# Design review: a nanobody against a phospholipid N-methyltransferase-like protein

The site on this phospholipid N-methyltransferase-like protein from Zetaproteobacteria posed a problem of mixed chemistry. Aliphatic and aromatic side chains were spread across a helix and several strands, with polar loops and charged residues alongside. A nanobody had to cover that greasy surface without leaving polar groups buried and unpaired.

Target sequence: MVGLLPLETEVVVEFGAGTGPMTKALLDTGFSPDNLYVFELSEQLCLHLKNRFPAVHVINASAADIMDLDRKVCAIISSLPLKSIPDATVSEILAAAQKKLRPGGYFVQFTYDLIRYHEVFDVGFRHVSKHVVWANLPPARIDIFQKI

Starting nanobody: EVQLVESGGGVVQPGGSLRLSCAASGFISDVDFNYWYRQAAGIERELIASIIIGVLPRYVDSVKGRFTISRDNSENTMYLQMNSLRAEDTGLYYCARKDLTYLGGEFYDSNDELYWGQGTLVTVSS

Backbone model:
């Protein structure tokens, strides 16, 4: 062990990992793979992620299933296309995320909606920052919320 | 292409403090991962602190509680505040950075390797 143990019992969760560049970047910061959870709906991507990161918890399920996680969550990094997901499902996912995040934990959302963020974040969260990446094509928005 | 320049190294007495800076120039991506490494004589470079998207700092046990990593969003500059310095903290300190691109709802790593600074020397001696 090289002394890079993360927050002991707390985990980082990724919603929508794709082929795993964010997952790899998280591991490169010294996170134990046992403290990384990835929710991904695509079975094919989950198989790829499991092969690439055999010690990471790759869960082929809705991000709402974070409710079933028996670990304290310090951060959620999400690239879910909230505008493309049915409203009821988005509400379920975000309510689950809010409940599972510890107080002071972060929710980081990546989106192409440059003007708005989901209204669920108006209650129980503090909007820490908004960053628009104009060089991106199309321009992207990064919102960082902190659970109160 | 990103260039990193460290500054703030120097000579300090045990128990003293230093603040290292790492200024990034060039194209800055959507998602940044910032690192501090150090290299003592005869030892391989070791990761000692990192910060994810400016909000998730992480530290090795030997520096936890003494060192604080932070990022200034407006200047693309990362810092390492080093307090309660000890002789074993002596070494070359390197900043490093990885940027991910967010495109089409996916993250991409356009460069498989970290960008590195040239290093700044910290000497803790009585």
């Amino acid at each position: 062990m090289v002394g890079l143990l993360p927050l002991e019992t707390e985990v980082v969760v990724e919603f929508g990992a794709g082929t795993g560049p964010m997952t790899k970047a998280l591991l490169d910061t010294g996170f134990s793979p046992d403290n990384l959870y990835v929710f991904e709906l695509s079975e094919q991507l989950c198989l790829h992620l499991k092969n690439r990161f055999p010690a990471v918890h790759v869960i082929n399920a809705s991000a709402a299933d974070i409710m079933d996680l028996d670990r304290k969550v310090c951060a959620i990094i999400s690239s879910l296309p909230l505008k493309s997901i049915p409203d009821a499902t988005v509400s379920e996912i975000l309510a689950a995320a809010q409940k599972k995040l510890r107080p002071g934990g972060y929710f980081v959302q990546f989106t192409y909606d440059l003007i708005r963020y989901h209204e669920v974040f108006d209650v129980g969260f503090r909007h820490v920052s908004k960053h628009v990446v104009w060089a991106n094509l199309p321009p992207a928005r990064i919102d960082i919320f902190q659970k109160i | 292409e990103v260039q990193l320049v460290e500054s703030g190294g120097g000579v300090v007495q045990p128990g003293g403090s230093l603040r290292l800076s790492c200024a990034a120039s060039g194209f800055i991506s959507d998602v940044d991962f910032n690192y501090w490494y150090r290299q003592a004589a005869g030892i391989e470079r070791e990761l000692i602190a990192s910060i994810i998207i400016g909000v998730l700092p992480r530290y090795v046990d030997s520096v936890k509680g003494r060192f604080t990593i932070s990022r200034d969003n407006s200047e693309n500059t990362m810092y390492l505040q080093m307090n309660s310095l000890r002789a074993e903290d002596t070494g070359l300190y390197y900043c490093a950075r990885k940027d991910l691109t967010y495109l089409g709802g996916e993250f991409y790593d356009s460069n498989d390797e970290l960008y590195w600074g040239q290093g700044t020397l910290v000497t803790v001696s009585s």

Nothing was measured in a laboratory; all structures and outcomes were computed. Residues are numbered sequentially along each chain, not by an antibody scheme. Each mutant was made from, and compared with, the baseline, meaning the best design up to that point.

## 1. F33V + Y102F + L103V

F33V + Y102F + L103V scored level with the baseline and was not kept. In CDR1, Val33 only grazed the target helix on which Phe33 had rested. In CDR3, Phe102 lost tyrosine's hydrogen bond to the backbone of target Phe110 but retained most of the ring packing, while Val103 remained peripheral. Binder Arg58 gained a salt bridge to target Glu10, so gains and losses may have cancelled.

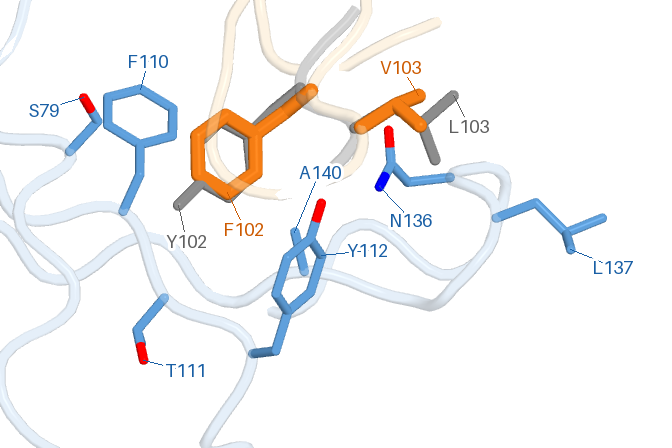
Y102F + L103V is shown near target Phe110, Tyr112 and Leu137, with old side chains gray, new ones orange and target residues blue. Only one of the repeated predictions is pictured each time, with dashes for its possible hydrogen bonds; a bond that most other predictions lack is treated as absent in the text.

## 2. F107L

Predicted affinity fell with F107L. In CDR3, Phe107 had lain against target Met22, Ser79 and Phe110. Leucine kept Met22 and Phe110 but traded Ser79 for target Pro21. Both side chains are hydrophobic, so the broad, flat ring probably filled this space better.

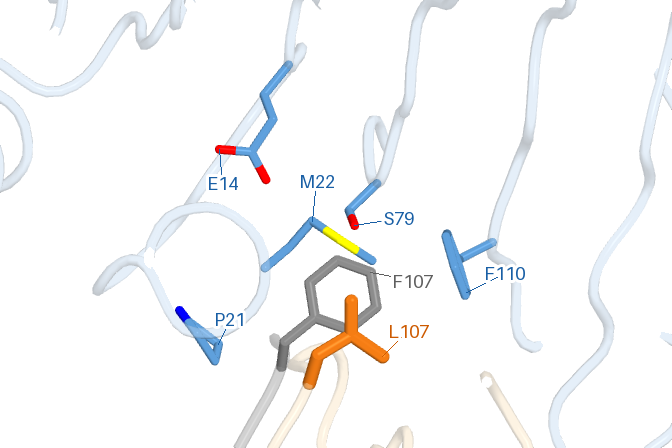
F107L is shown among target Pro21, Met22, Ser79 and Phe110.

## 3. I52M + Y59W

The CDR2 mutant I52M + Y59W scored below the baseline. Binder Ile52 had touched target Leu26, Thr29 and Phe31, whereas methionine reached only Leu26. Binder Trp59 found target Leu7, where tyrosine had no lasting partner. Losing isoleucine's compact, branched fit was a plausible cause, but neither mutation was tried alone.

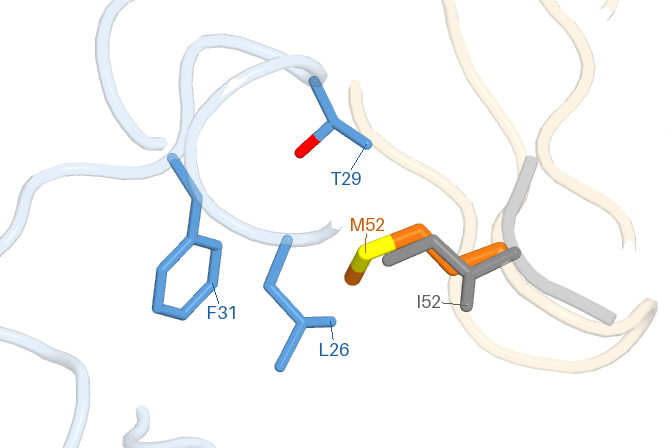
I52M is shown beside target Leu26, Thr29 and Phe31.

## 4. F33M + L100P

F33M + L100P was predicted to be very harmful. Binder Phe33 and Leu100 had both covered Met22 and Ala25 of the target helix. The mutant could not be placed reliably on the target, leaving no new contacts to interpret. Proline restricts the backbone and may have distorted CDR3, although its effect could not be separated from the loss of the CDR1 ring.

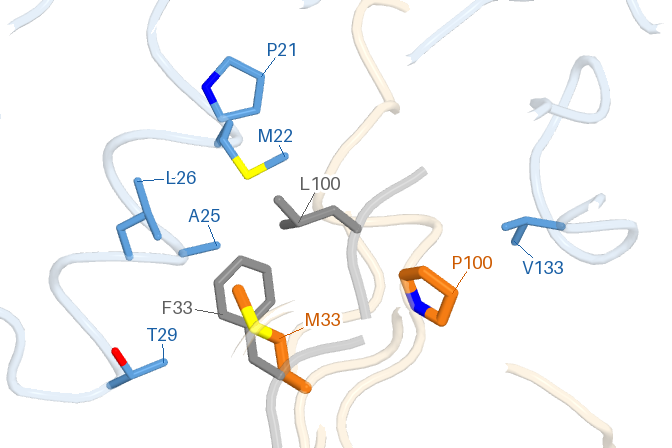
F33M + L100P is shown with target Met22, Ala25, Leu26 and Thr29.

## 5. L100F + G105M

With L100F + G105M, both in CDR3, predicted affinity fell. Phe100 kept leucine's contact with target Ala25 but lost Met22. Met105 settled against target Pro81 and Tyr112, in a region glycine had only skimmed, and binder Glu106 reached target Gly18. The added contacts brought no net benefit, perhaps because the bulkier loop sat less comfortably.

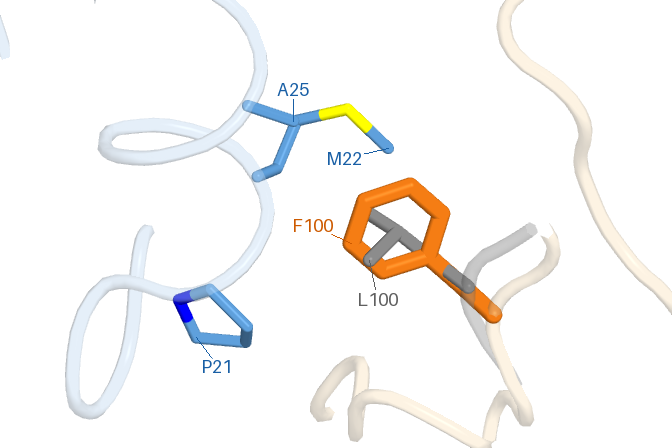
L100F is shown next to target Pro21, Met22 and Ala25.

## 6. S50H

S50H scored far below the baseline. Ser50 in CDR2 had hydrogen-bonded to the backbone of target Thr29, whereas histidine merely leaned on that residue. Farther away, binder Tyr102 lost its bond to target Phe110 and binder Phe107 left target Ser79, although binder Asp112 gained a salt bridge to target Lys24. A ring in a space suited to serine may have shifted the whole nanobody.

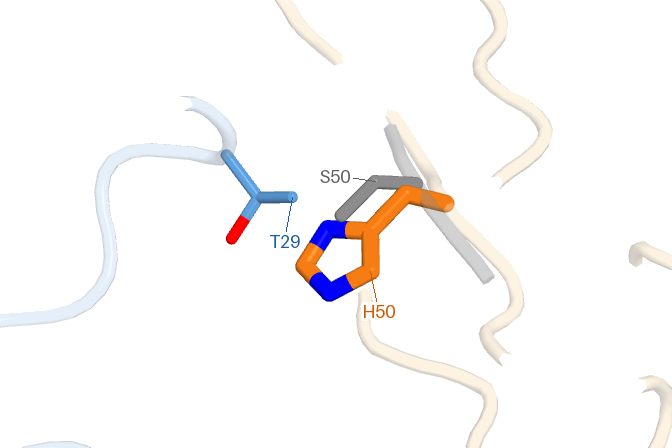
S50H is shown against target Thr29.

## 7. L56V + E106R + Y108F

Predicted affinity dropped steeply for L56V + E106R + Y108F. In CDR2, the shorter Val56 gave up leucine's packing against target Ala75 and Tyr106. In CDR3, Arg106 formed a salt bridge with target Glu40 and hydrogen bonds to target Gly16 and Thr19, while Phe108 stayed marginal. These polar gains may have been outweighed by lost hydrophobic burial, or may have pulled CDR3 out of place.

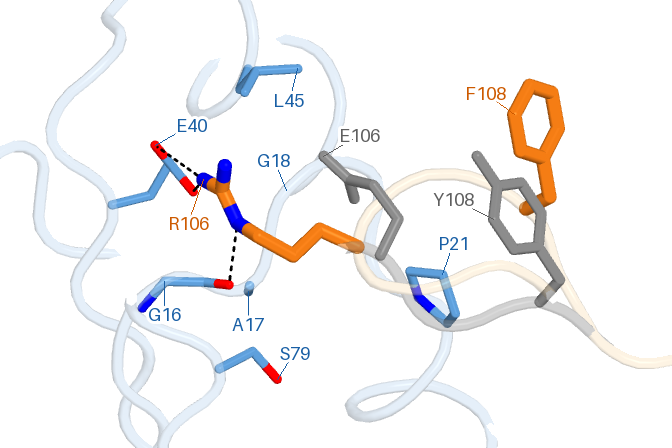
E106R + Y108F is shown near target Gly16, Gly18, Pro21 and Glu40.

## 8. Y102V

Y102V was predicted to be harmful. The binder's tyrosine had contacted target Ser79, Phe110, Thr111, Tyr112 and Ala140, of which valine retained only Tyr112. The hydrogen bond from its backbone to target Asn136 survived, suggesting that the loop stayed in place but the side chain was too short to fill the site.

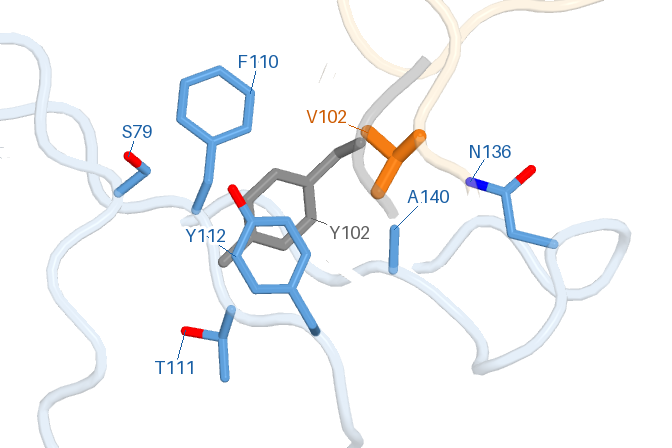
Y102V is shown among target Ser79, Phe110, Tyr112 and Ala140.

## 9. P57R

P57R scored above the baseline and was carried forward. Neither proline nor arginine at this CDR2 position held a steady contact with the target, so direct contacts did not explain the gain. Binder Tyr35 and Arg58 acquired hydrogen bonds to target Thr29 and the Gly30 backbone, respectively, while binder Phe33 and Ile52 lost some helix packing. Removing proline may have let CDR2 settle differently.

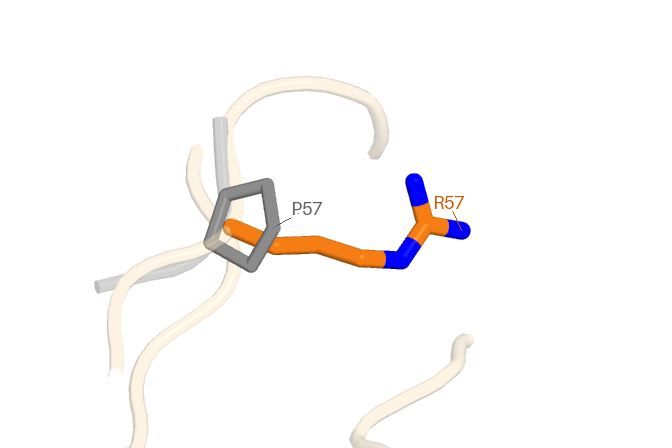
P57R is shown with no target residue close enough to draw.

## 10. L56T + D109P

L56T + D109P scored far below the baseline, which now contained Arg57. Binder Leu56 had rested on target Ala75, but the smaller, more polar threonine only brushed it. Pro109 in CDR3, like aspartate, scarcely met target Pro21, and binder Lys98 gained a salt bridge to target Asp28 while approaching the like-charged Lys24. Together with mutant 7, this suggested that binder position 56 needed leucine's reach, though proline could also have contributed.

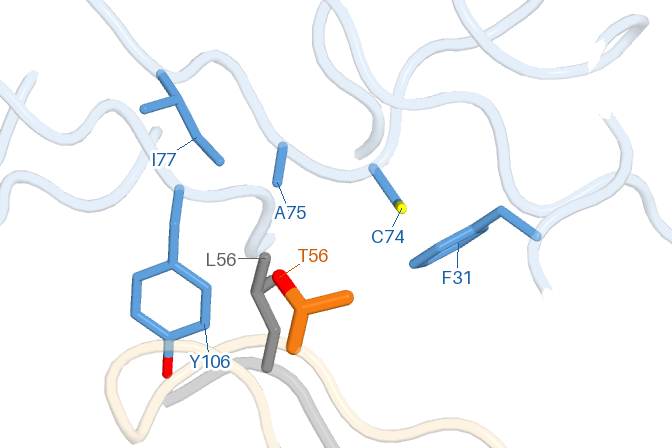
L56T is shown near target Phe31, Cys74, Ala75 and Tyr106.

## 11. G105I

G105I caused a large fall in predicted affinity. Glycine in CDR3 had lightly touched target Ser79 and Tyr112, and isoleucine made equally faint contact with Ser79 and Pro81. Among shifts elsewhere, binder Tyr35 lost its hydrogen bond to target Thr29. Local contacts explained little; the loop may have needed a backbone shape that is easy for glycine and difficult for a branched residue.

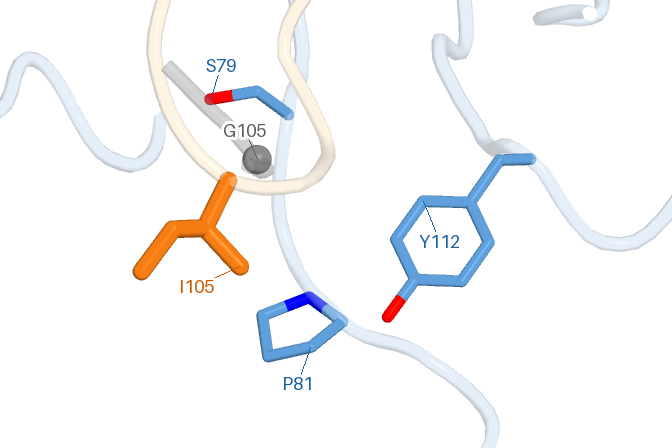
G105I is shown beside target Ser79, Pro81 and Tyr112.

## 12. Y102S

Y102S was predicted to be strongly harmful. Binder Ser102 made a hydrogen bond to target Tyr112 but surrendered the ring's packing against target Phe110, Thr111, Tyr112 and Ala140, along with the bond to the Phe110 backbone. Binder Ile53 also lost its hold on that phenylalanine. As with valine, an underfilled site was the likely cause.

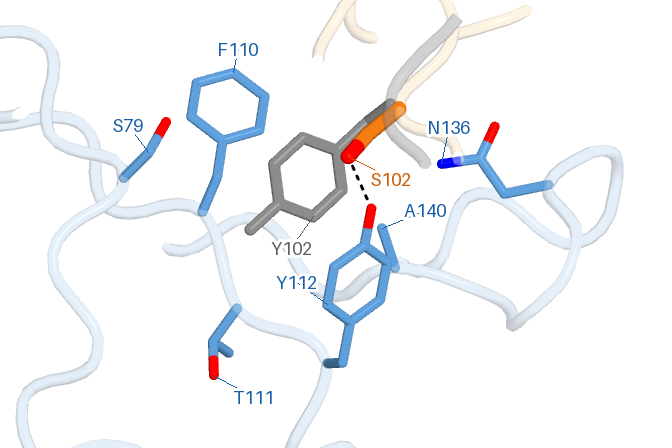
Y102S is shown among target Phe110, Tyr112, Asn136 and Ala140.

## 13. D30E + Y102W

Predicted affinity rose with D30E + Y102W, which became the baseline. Binder Trp102 covered the same target residues as tyrosine without bonding to the Phe110 backbone, suggesting that aromatic surface mattered more than the hydroxyl. In CDR1, Glu30 lost aspartate's hydrogen bond to target His131 but extended its packing to target Ile142. Either mutation could have supplied the gain.

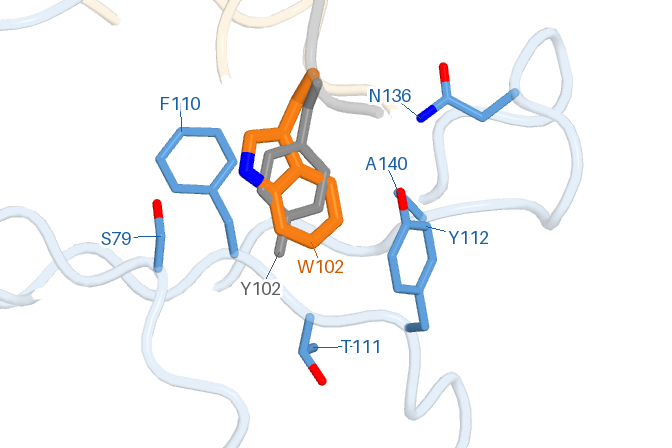
Y102W is shown with target Phe110, Thr111, Tyr112 and Ala140.

## 14. I53L + R58K + L103V

I53L + R58K + L103V left predicted affinity about unchanged, and the baseline stood. In CDR2, Leu53 firmed up a faint contact with target Val108. Lys58 stayed against target Gly30 and Phe31 but lost arginine's salt bridge to Glu10 and its bond to the Gly30 backbone. Framework Lys64 paired with target Glu8, possibly compensating, and binder Val103 remained at the edge.

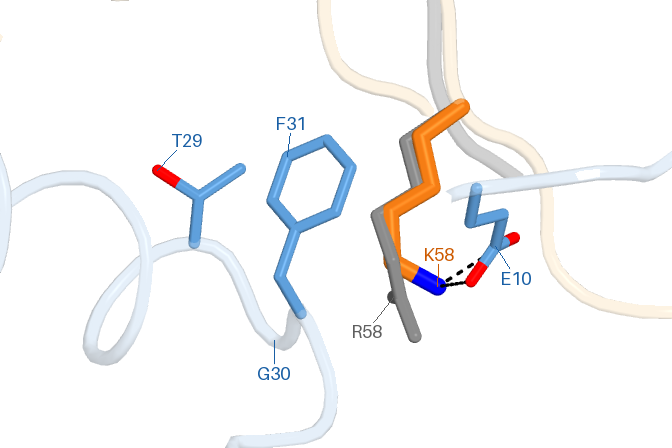
R58K is shown near target Glu10, Gly30 and Phe31.

## 15. T101Q

T101Q was predicted to be harmless but offered no advantage, so the baseline was retained. Neither threonine nor glutamine at this CDR3 position engaged the target consistently, as might be expected of a polar side chain pointing away from the interface.

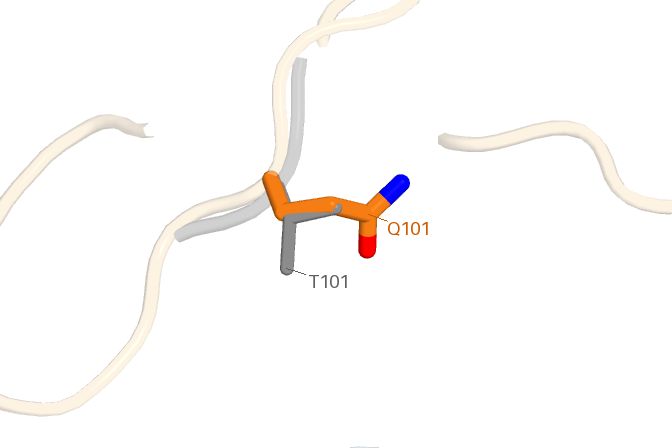
T101Q is shown without target residues, none being near enough to draw.

## 16. E30I + R58K + T101Q

E30I + R58K + T101Q was predicted to be helpful, and all three mutations entered the baseline. Binder Ile30 left target His131, kept Val133 and Ile142, and added Phe110 and Asn136. Binder Lys58 formed a salt bridge with target Glu8 in place of arginine's with Glu10, while Gln101 still had no steady partner.

Replacing a charge with a hydrocarbon on this largely nonpolar patch was the most plausible explanation, since T101Q alone and R58K in another combination had changed little. However, E30I was never isolated.

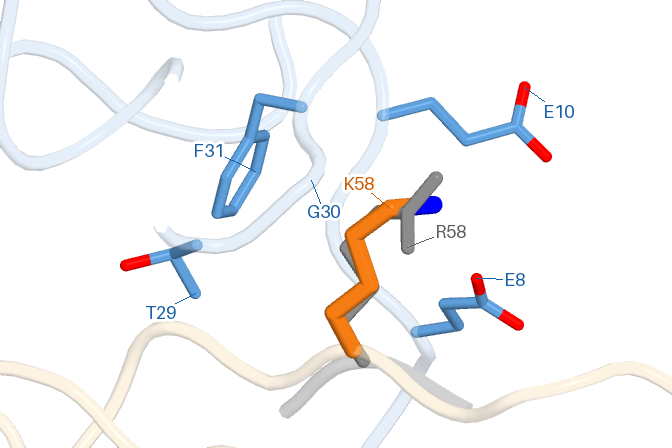
R58K is shown with target Glu8, Glu10 and Phe31.

## 17. L103F

L103F scored about the same as the baseline and was not adopted. Like leucine, binder Phe103 only grazed target Tyr112 and Leu137, so the ring apparently found nothing more to bury. The backbone of binder Gly105 lost a hydrogen bond to target Tyr112 without evident net cost.

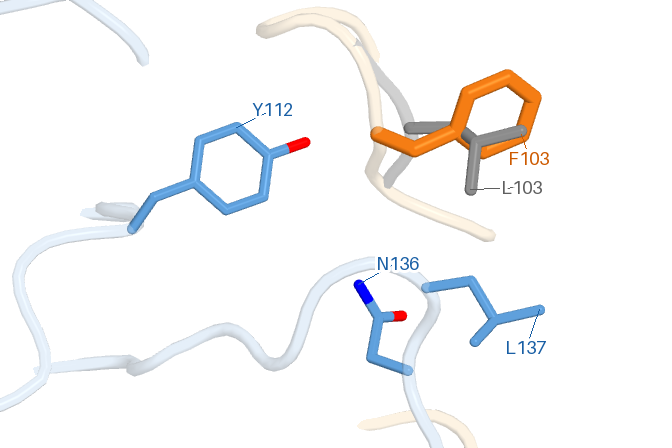
L103F is shown beside target Tyr112, Asn136 and Leu137.

## 18. L103I

Predicted affinity held steady with L103I, leaving the baseline in place. Binder Ile103 also made only glancing contact with target Tyr112 and Leu137. The position seemed too peripheral to distinguish among the hydrophobic shapes tried.

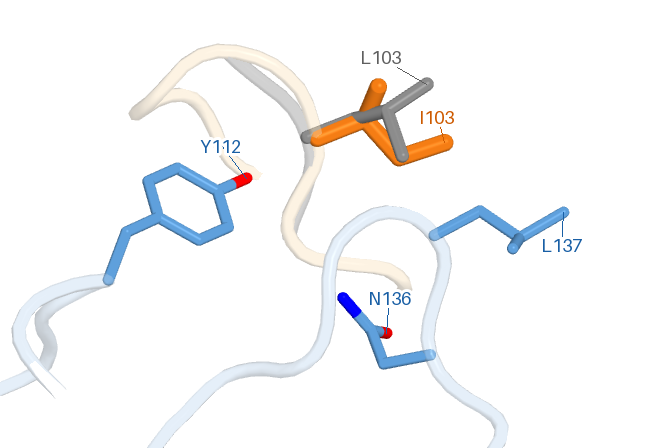
L103I is shown near target Tyr112, Asn136 and Leu137.

## The resulting design

Mutant 16 was the best design overall. It carried D30I + P57R + R58K + T101Q + Y102W relative to the starting nanobody, scored far above it, and had a confidently predicted interface.

Final sequence: EVQLVESGGGVVQPGGSLRLSCAASGFISIVDFNYWYRQAAGIERELIASIIIGVLRKYVDSVKGRFTISRDNSENTMYLQMNSLRAEDTGLYYCARKDLQWLGGEFYDSNDELYWGQGTLVTVSS

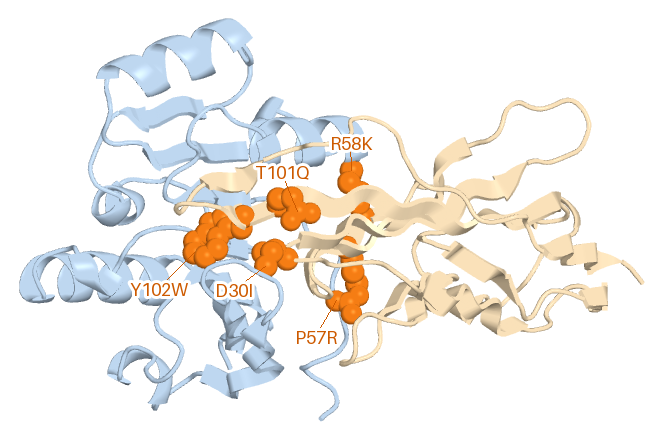
The whole final complex is shown with the target pale blue, the binder pale orange and side chains that differ from the start as orange spheres.

## What this target wants from a binder

The predictions favored hydrophobic coverage centered on target Phe110 and Met22. The clearest preference was for an aromatic ring at binder position 102, with tryptophan in the best design and both valine and serine harmful. Binder Phe107 was preferred to leucine, and binder Ile30 appeared to suit the strand surface around target Val133 and Ile142. Binder Phe33, Ile52 and Leu100 covered the helix, while Leu56 reached target Ala75. Evidence for those four came only from combined mutations, and valine at 33 was tolerated in one of them.

Around this core, the favored design paired binder Lys58 and Lys64 with target Glu8, and binder Asp112 with target Lys24. Arginine was preferred to proline at binder position 57, whose backbone bonded to target Thr9 in the final complex. Binder positions 101 and 103 tolerated the substitutions tried.

The predictions argued against adding bulk at binder Ser50 or Gly105 and, less directly, against shortening Leu56 or placing proline in CDR3. New salt bridges appeared even in mutants that fared very poorly, so the computed results favored preserving the fit of the core before adding charge pairs around it.